# Mutational analysis of a nanobody against a DUF2442 protein

The target was a DUF2442 domain-containing protein from Alphaproteobacteria.

Target sequence: MIKLIRIEVCGPRALALYFSDGSHGEWSAEQILAHDTVLTRPLEREAYFRRAFIEAGALAWPNGLDFSARSLHEELARANKLKSAHAA

Starting nanobody sequence: QLQLVESGGGLVQAGGSMRLSCAASGTSGIISIGWHRQAPGKQRELVAKIEGYEPIYDDSVKGRFTISRDNTKNTVYLQMNSLKVEDTAVYYCAARRVNNPDKQYWGQGTQVTVSS

Predicted complex (target, then binder):
Amino acid sequence: MIKLIRIEVCGPRALALYFSDGSHGEWSAEQILAHDTVLTRPLEREAYFRRAFIEAGALAWPNGLDFSARSLHEELARANKLKSAHAA
Amino acid sequence: QLQLVESGGGLVQAGGSMRLSCAASGTSGIISIGWHRQAPGKQRELVAKIEGYEPIYDDSVKGRFTISRDNTKNTVYLQMNSLKVEDTAVYYCAARRVNNPDKQYWGQGTQVTVSS
Repeated sequence: MIKLIRIEVCGPRALALYFSDGSHGEWSAEQILAHDTVLTRPLEREAYFRRAFIEAGALAWPNGLDFSARSLHEELARANKLKSAHAA
Repeated sequence: QLQLVESGGGLVQAGGSMRLSCAASGTSGIISIGWHRQAPGKQRELVAKIEGYEPIYDDSVKGRFTISRDNTKNTVYLQMNSLKVEDTAVYYCAARRVNNPDKQYWGQGTQVTVSS
């Protein structure tokens, strides 16, 4: 089962995601911010965006918004943004 | 693909209690998850939902119904107490995702019948 093991803020709406299989990639919140919803709106503020954390191997924010590691990994792979840790 | 499966419906006497369950699979980026109901001849209406950690209830069920979520199993429960004949309806689990917030995902529905 794939899990997030590390996240780093690398831009005002971007995170570097590191996965348990040794892969990593840069994820952007731009797509989810394209829609104005109660759970995504706070992410427009950089200070709130930086409060992202790992909860049980998933990406989470304090208001309860969360994304599974599998979903994030698949998204990065489809966009050709997933890299191996050994290649870095 | 998000799949929602309800269970727990049936027949109950007025004043009684019932617990509904919704198993959600394939979930990520959920804005809200909860319950709607549709009585015969009426439009489908919100009963209760959870947005993040905040439960939200229709006024007609406040104090009688409690929504909760088991995050480890992606299961949402609706505890229904002090049931009235007016609560008779098909109850649907429903969810929305951040990637497409205009789309509501629905379960198959479960019948709740409250007899006097």

All structures and effects on binding described here came from computational prediction rather than laboratory measurement.

## 1. G29R

Gly29, in the binder's CDR1 loop, formed a backbone-to-backbone hydrogen bond with target Asp66. The predicted consequence of G29R was greatly weakened binding, and the starting design remained the running best. The candidate could not be placed reliably on the target. Backbone pairing requires a close approach, which probably left little room for arginine.

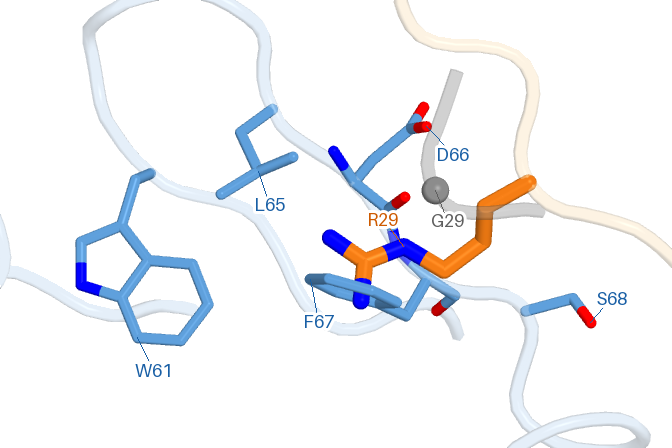
G29R laid onto the earlier design's pose, with the old side chain in gray, the new one in orange and target residues, including Asp66 and Phe67, in blue. These views use one predicted model apiece and draw its polar contacts as dashes; the text follows the consensus of the predictions, so the two can differ.

## 2. P101H

Pro101, in the binder's CDR3, rested against target His35 and Thr37. Against the target, the P101H form was predicted to perform far worse than the running best. No dependable binding geometry emerged. Proline restricts the backbone and offers a compact nonpolar surface, and histidine may have sacrificed both properties.

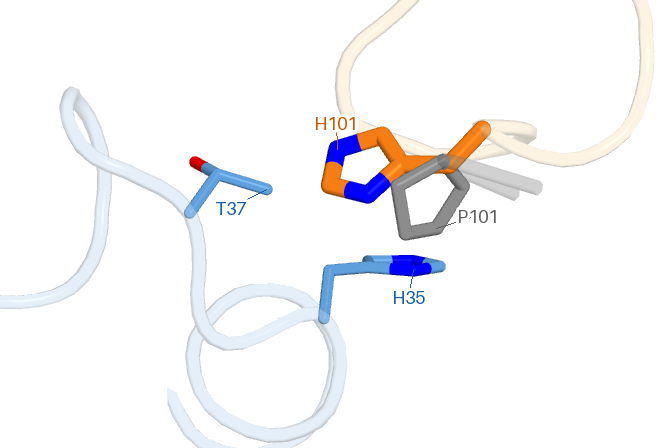
P101H with target His35 and Thr37.

## 3. V98I+N100H+P101E

In the binder's CDR3, Val98 lay against target Ile32, Thr40 and Phe67, Asn100 had no consistent partner, and Pro101 met target His35 and Thr37. The modelled outcome of V98I+N100H+P101E was a severely destabilized complex. Its arrangement was too uncertain to assign contacts. Crowding at position 98 and loss of the proline were both plausible causes, but their effects could not be separated.

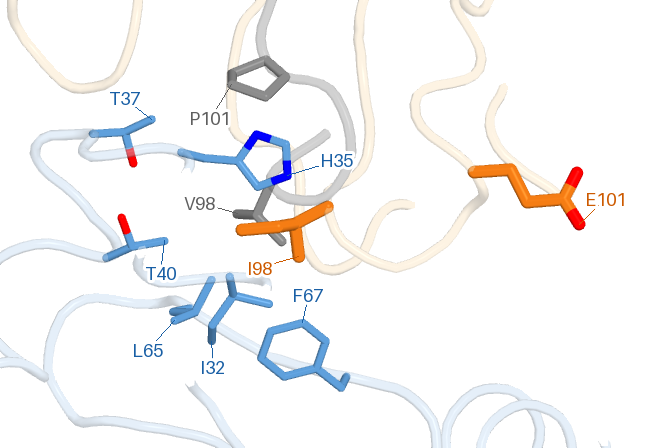
V98I and P101E with target Ile32, His35, Thr37, Thr40, Leu65 and Phe67.

## 4. Y53F

Tyr53, in the binder's CDR2, leaned on target Asn63 and Gly64. After Y53F, the binder was expected to show a large loss in affinity relative to the running best. The prediction settled on no clear orientation. Phenylalanine keeps the aromatic ring and lacks only the hydroxyl, so the original packing contacts did not explain the loss.

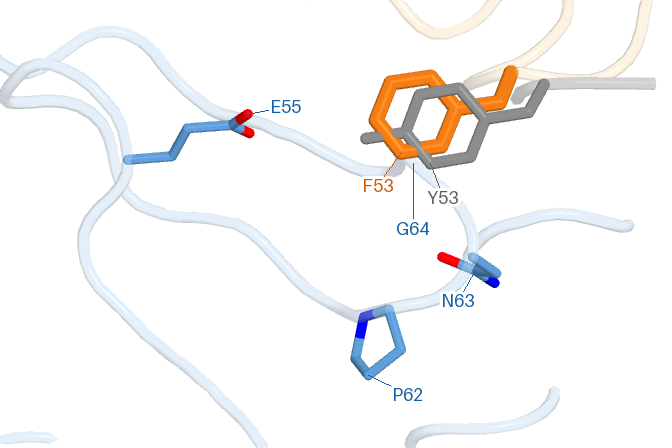
Y53F with target Glu55, Pro62, Asn63 and Gly64.

## 5. G29L+N99L+N100D

Binder Gly29 paired with the backbone of target Asp66, while Asn99 only grazed target Ile32 and His35 and Asn100 made no lasting contact. Adding G29L+N99L+N100D was predicted to make binding much weaker. No trustworthy complex was obtained. Replacing the glycine may have been sufficient, as it was in G29R, although the CDR3 mutations could also have contributed.

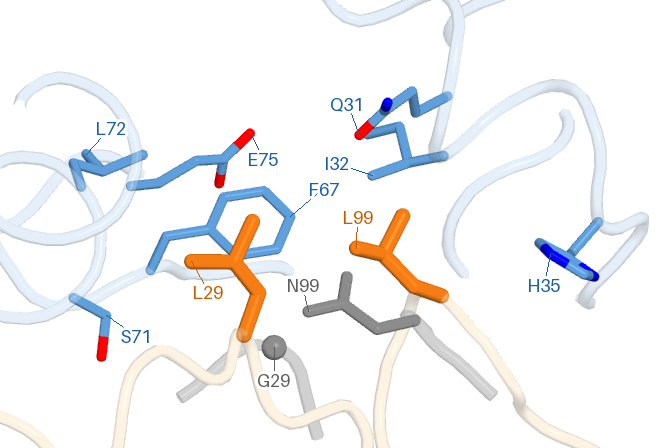
G29L and N99L with target residues including Ile32, His35 and Phe67.

## 6. P101L

This candidate placed leucine where binder Pro101 had touched target His35 and Thr37. What P101L produced in the prediction was far weaker binding. The binder's position on the target was unresolved. Since a hydrophobic replacement fared poorly, as histidine had, the shape or rigidity of proline seemed more important than nonpolar character alone.

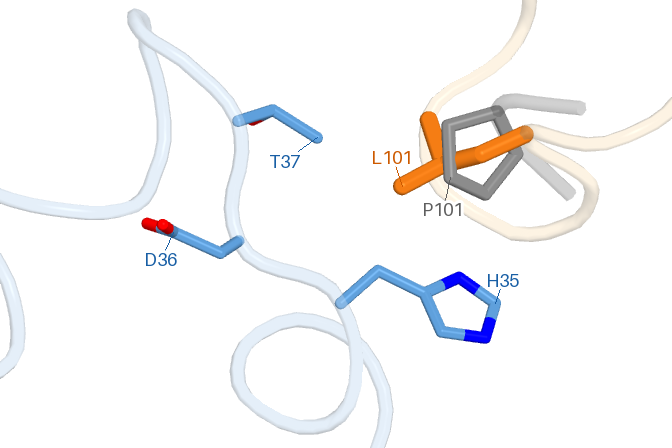
P101L laid onto the earlier design's pose, with target His35, Asp36 and Thr37.

## 7. N100Q

Binder Asn100 had no persistent contact with the target, and glutamine lengthened its side chain by one methylene group. The computed consequence of N100Q was sharply weakened binding. No reliable interface remained to inspect, and the earlier contacts offered no explanation. An effect on the conformation of CDR3 was one possibility.

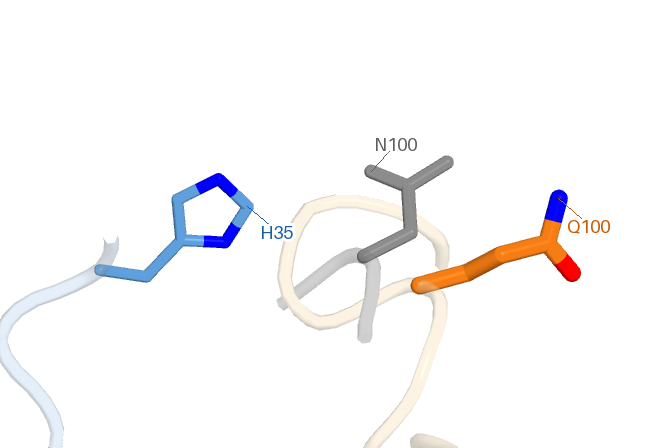
N100Q laid onto the earlier design's pose, with target His35.

## 8. R96Q

Arg96, in the binder's CDR3, did not engage the target consistently. The R96Q form was predicted to bind better than the running best, and the mutation was carried forward. Gln96 also lacked a steady partner, so direct contact did not account for the gain. Removing a positive charge may have altered the binder's electrostatics or the way its loops settled.

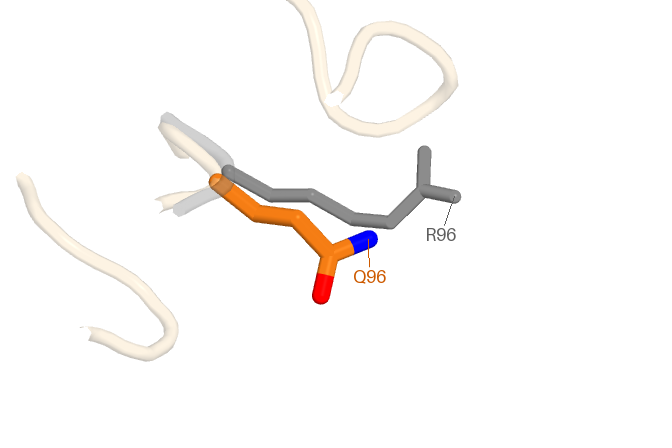
R96Q, with no target residue close enough to be drawn.

## 9. G29K

In the running best, which now carried R96Q, binder Gly29 retained its backbone hydrogen bond to target Asp66. The predicted outcome of G29K was a strongly destabilized complex. The candidate had no well-defined docking position. Although lysine could in principle pair with aspartate, the result suggested, as with arginine, that complementary charge could not make up for the small size or backbone freedom of glycine.

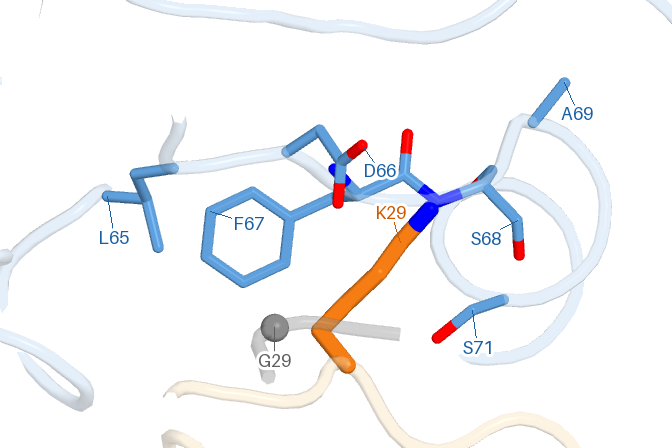
G29K laid onto the earlier design's pose, with target residues including Asp66, Phe67 and Ser68.

## 10. T27Y+G29N+Y53K

Binder Thr27 had no regular partner, and Gly29 bonded to the backbone of target Asp66. Binder Tyr53 lay on target Asn63 and Gly64 and, in this background, also hydrogen-bonded to Glu55. After T27Y+G29N+Y53K, the binder showed a large computed loss in affinity. Its new contacts could not be established. Loss of the glycine was again a likely cause, perhaps compounded by removal of the aromatic ring at position 53.

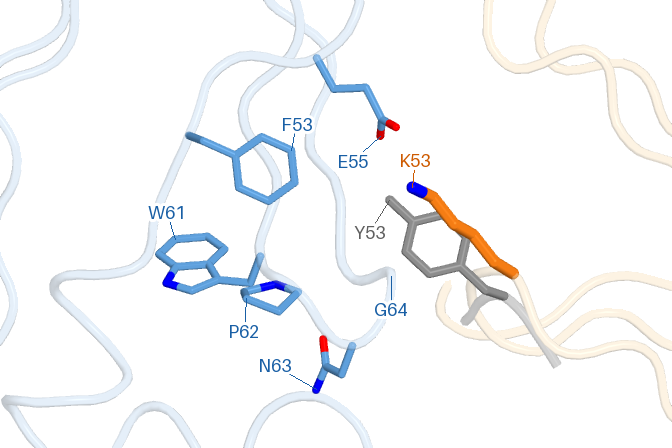
Binder mutation Y53K laid onto the earlier design's pose, with target residues including Glu55, Asn63 and Gly64.

## 11. S28F

Ser28, in the binder's CDR1, hydrogen-bonded to target Ser71 and to the backbone of target Ser68. Adding S28F was expected to make binding far weaker. The prediction gave no convincing bound arrangement. The phenylalanine side chain cannot form such bonds, and its bulk probably suited this polar site poorly.

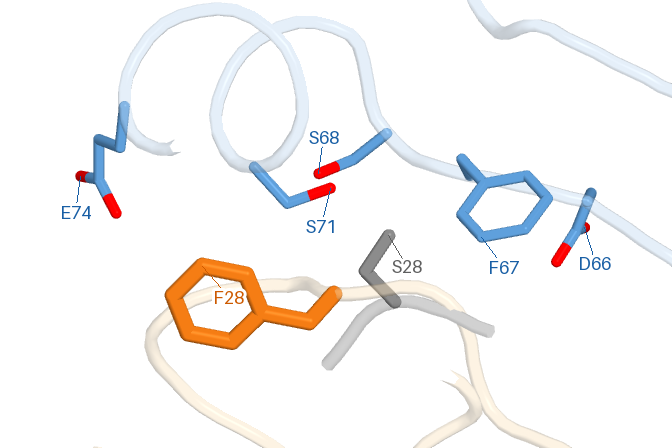
S28F with target Asp66, Phe67, Ser68, Ser71 and Glu74.

## 12. Y53F+I56S+Q104W

Binder Tyr53 contacted target Asn63 and Gly64 and hydrogen-bonded to Glu55, whereas Ile56 in CDR2 and Gln104 in CDR3 had no stable contact with the target. What Y53F+I56S+Q104W produced was much tighter predicted binding, and all three mutations joined R96Q in the running best.

Binder Phe53 kept the packing against target Asn63 and Gly64 but lost the hydrogen bond, and neither Ser56 nor Trp104 acquired a steady partner. The contacts therefore did not explain the gain. Y53F alone had been strongly unfavorable in the starting design, which suggested that its effect depended on the surrounding sequence or was outweighed by the other mutations. None of the three could be credited individually.

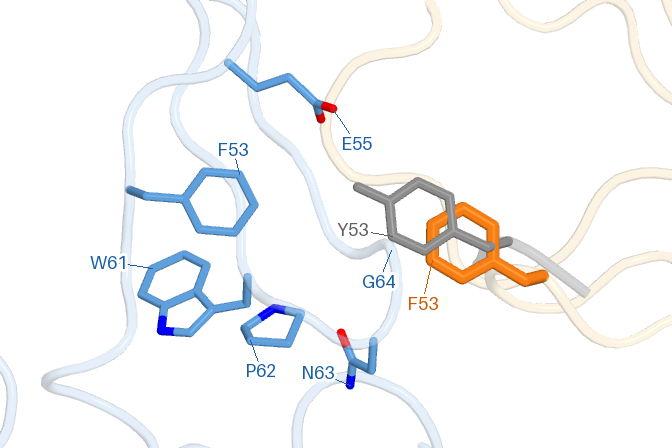
Binder mutation Y53F with target residues including Glu55, Trp61, Asn63 and Gly64.

## 13. S28N+E51I+P101T

This candidate altered all three binding loops: Ser28 had bonded to target Ser68 and Ser71, Glu51 had rested on target Val38, and Pro101 had met target His35 and Thr37. The modelled consequence of S28N+E51I+P101T was severely weakened binding. No binding mode could be assigned with confidence. Earlier single mutations made positions 28 and 101 plausible sources of the loss, while the effect of E51I remained unknown.

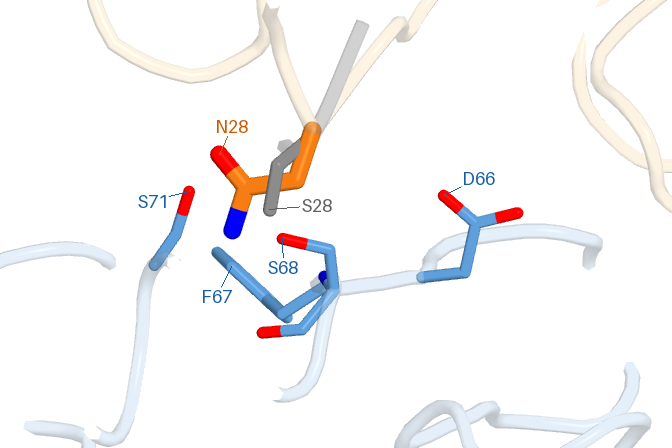
S28N with target Asp66, Phe67, Ser68 and Ser71.

## 14. V98L

Binder Val98 occupied a largely hydrophobic patch formed by target Ile32, Thr40 and Phe67. Against the target, the V98L form was computed to perform much worse than the running best. Its placement was uncertain. Leucine is larger than valine and branches farther from the backbone, so the patch appeared to select for shape as well as hydrophobicity.

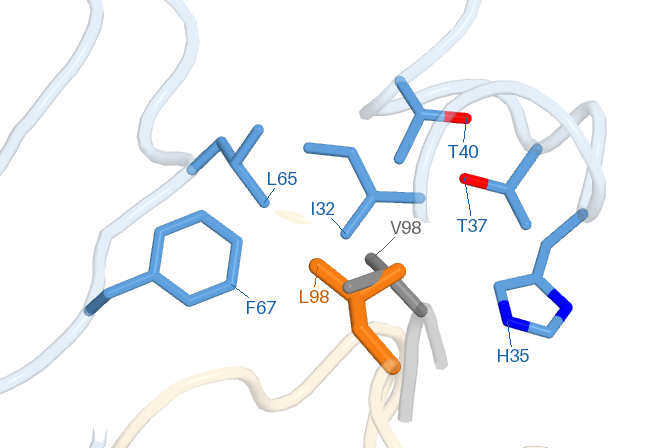
V98L with target residues including Ile32, Thr40, Leu65 and Phe67.

## 15. G29F

Phenylalanine here replaced binder Gly29, the backbone partner of target Asp66. The outcome of G29F was a large predicted destabilization of the complex. The model again offered no secure geometry. An aromatic residue had now fared like the two basic ones, supporting the inference that the position required minimal bulk or a backbone conformation best suited to glycine.

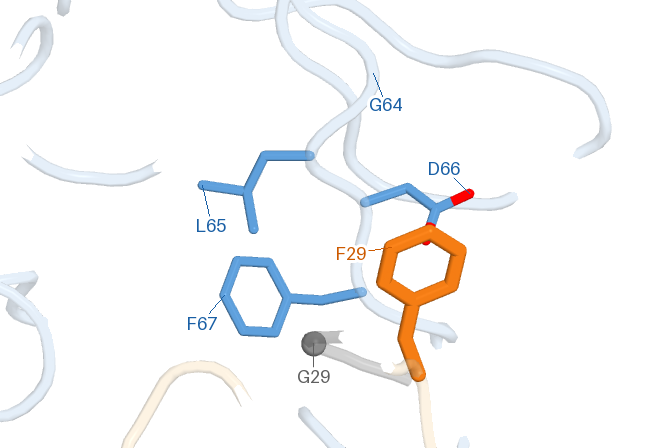
G29F laid onto the earlier design's pose, with target Gly64, Leu65, Asp66 and Phe67.

## 16. I31L

Ile31, in the binder's CDR1, sat against target Thr37. After I31L, the binder showed a predicted gain in affinity, and this candidate became the running best. Leu31 kept the contact with target Thr37 and also reached Leu39, while binder Val98 gained a contact with target Leu65. Moving the branch point without adding volume probably allowed the nonpolar surfaces to fit more closely.

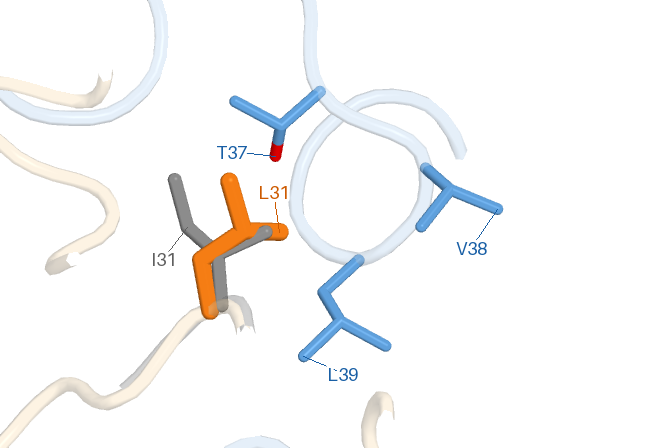
I31L with target Thr37, Val38 and Leu39.

## 17. L31F

The newly introduced binder Leu31 touched target Thr37 and Leu39. Adding L31F was predicted to make binding much weaker, so leucine was retained. Phe31 contacted the same two residues, and binder Ser28 gained packing against target Phe67, but the salt bridge between binder framework Lys73 and target Asp66 disappeared. The larger ring may have shifted the binder enough to break this interaction elsewhere in the interface.

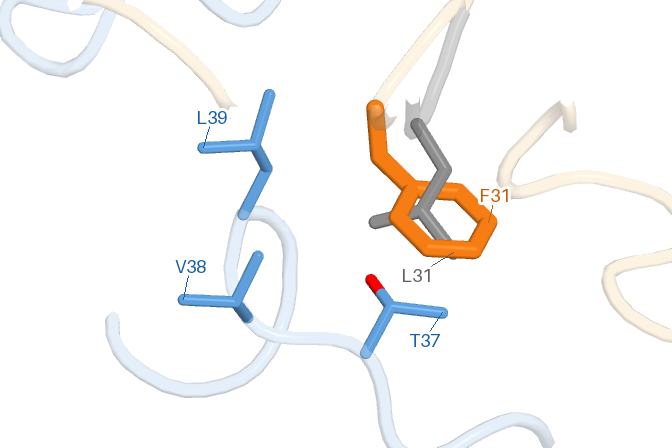
L31F with target Thr37, Val38 and Leu39.

## 18. N99Y

In the running best, binder Asn99 made a backbone hydrogen bond with target His35. What N99Y produced was essentially unaltered predicted binding, and the mutation was not carried forward. Tyr99 preserved that bond, lay against target Gln31, Ile32 and Phe67, and hydrogen-bonded to target Glu75. The added contacts brought no evident benefit, possibly because the costs of ordering the side chain and desolvating polar groups offset them.

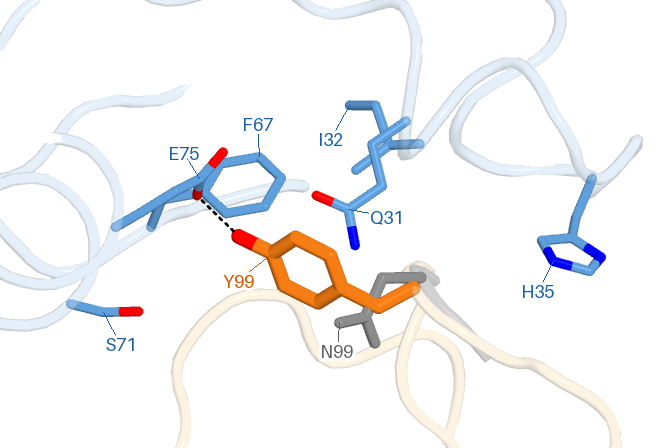
N99Y with target Gln31, Ile32, His35, Phe67, Ser71 and Glu75.

## The final design and the preferences of the target

The best design overall was candidate 16, which carried I31L+Y53F+I56S+R96Q+Q104W. It was predicted to bind far better than the starting nanobody, and its interface was modelled with confidence.

Final sequence: QLQLVESGGGLVQAGGSMRLSCAASGTSGILSIGWHRQAPGKQRELVAKIEGFEPSYDDSVKGRFTISRDNTKNTVYLQMNSLKVEDTAVYYCAAQRVNNPDKWYWGQGTQVTVSS

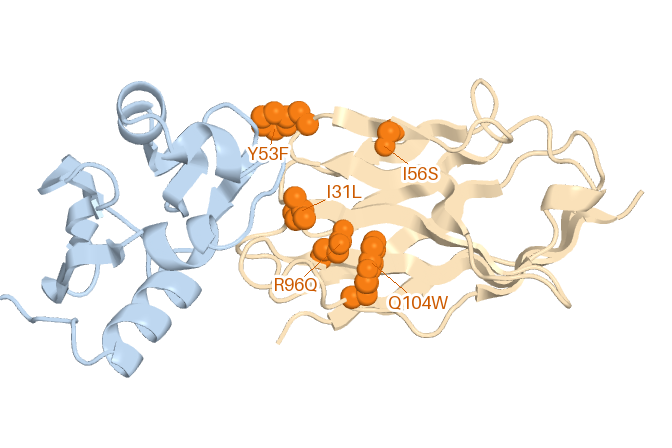
The final complex, with the target in pale blue, the binder in pale orange and the side chains that differ from the start as orange spheres.

In CDR1, the predictions favored small residues facing the target segment from Asp66 to Ser71. Binder Ser28 hydrogen-bonded to target Ser68 and Ser71, and Gly29 paired with the backbone of target Asp66, which also formed a salt bridge with framework Lys73. At position 31, leucine was preferred to isoleucine and phenylalanine against target Thr37 and Leu39.

In CDR3, the predictions favored compact nonpolar side chains: Val98 against target Ile32, Thr40, Leu65 and Phe67, and Pro101 against target His35 and Thr37. Position 99 accepted asparagine or tyrosine, both of which kept the backbone bond with target His35. In CDR2, an aromatic ring at position 53 covered target Asn63 and Gly64, although phenylalanine did well only alongside other mutations. Binder Glu51 contacted target Val38 but was never varied alone.

The predictions argued against replacing binder Gly29 or Pro101, enlarging Ser28 or Val98, or placing phenylalanine at position 31. They also cautioned against treating residues without steady contacts as freely interchangeable, since they favored glutamine over arginine at position 96, asparagine over glutamine at position 100, and Ser56 and Trp104 as a set with Phe53.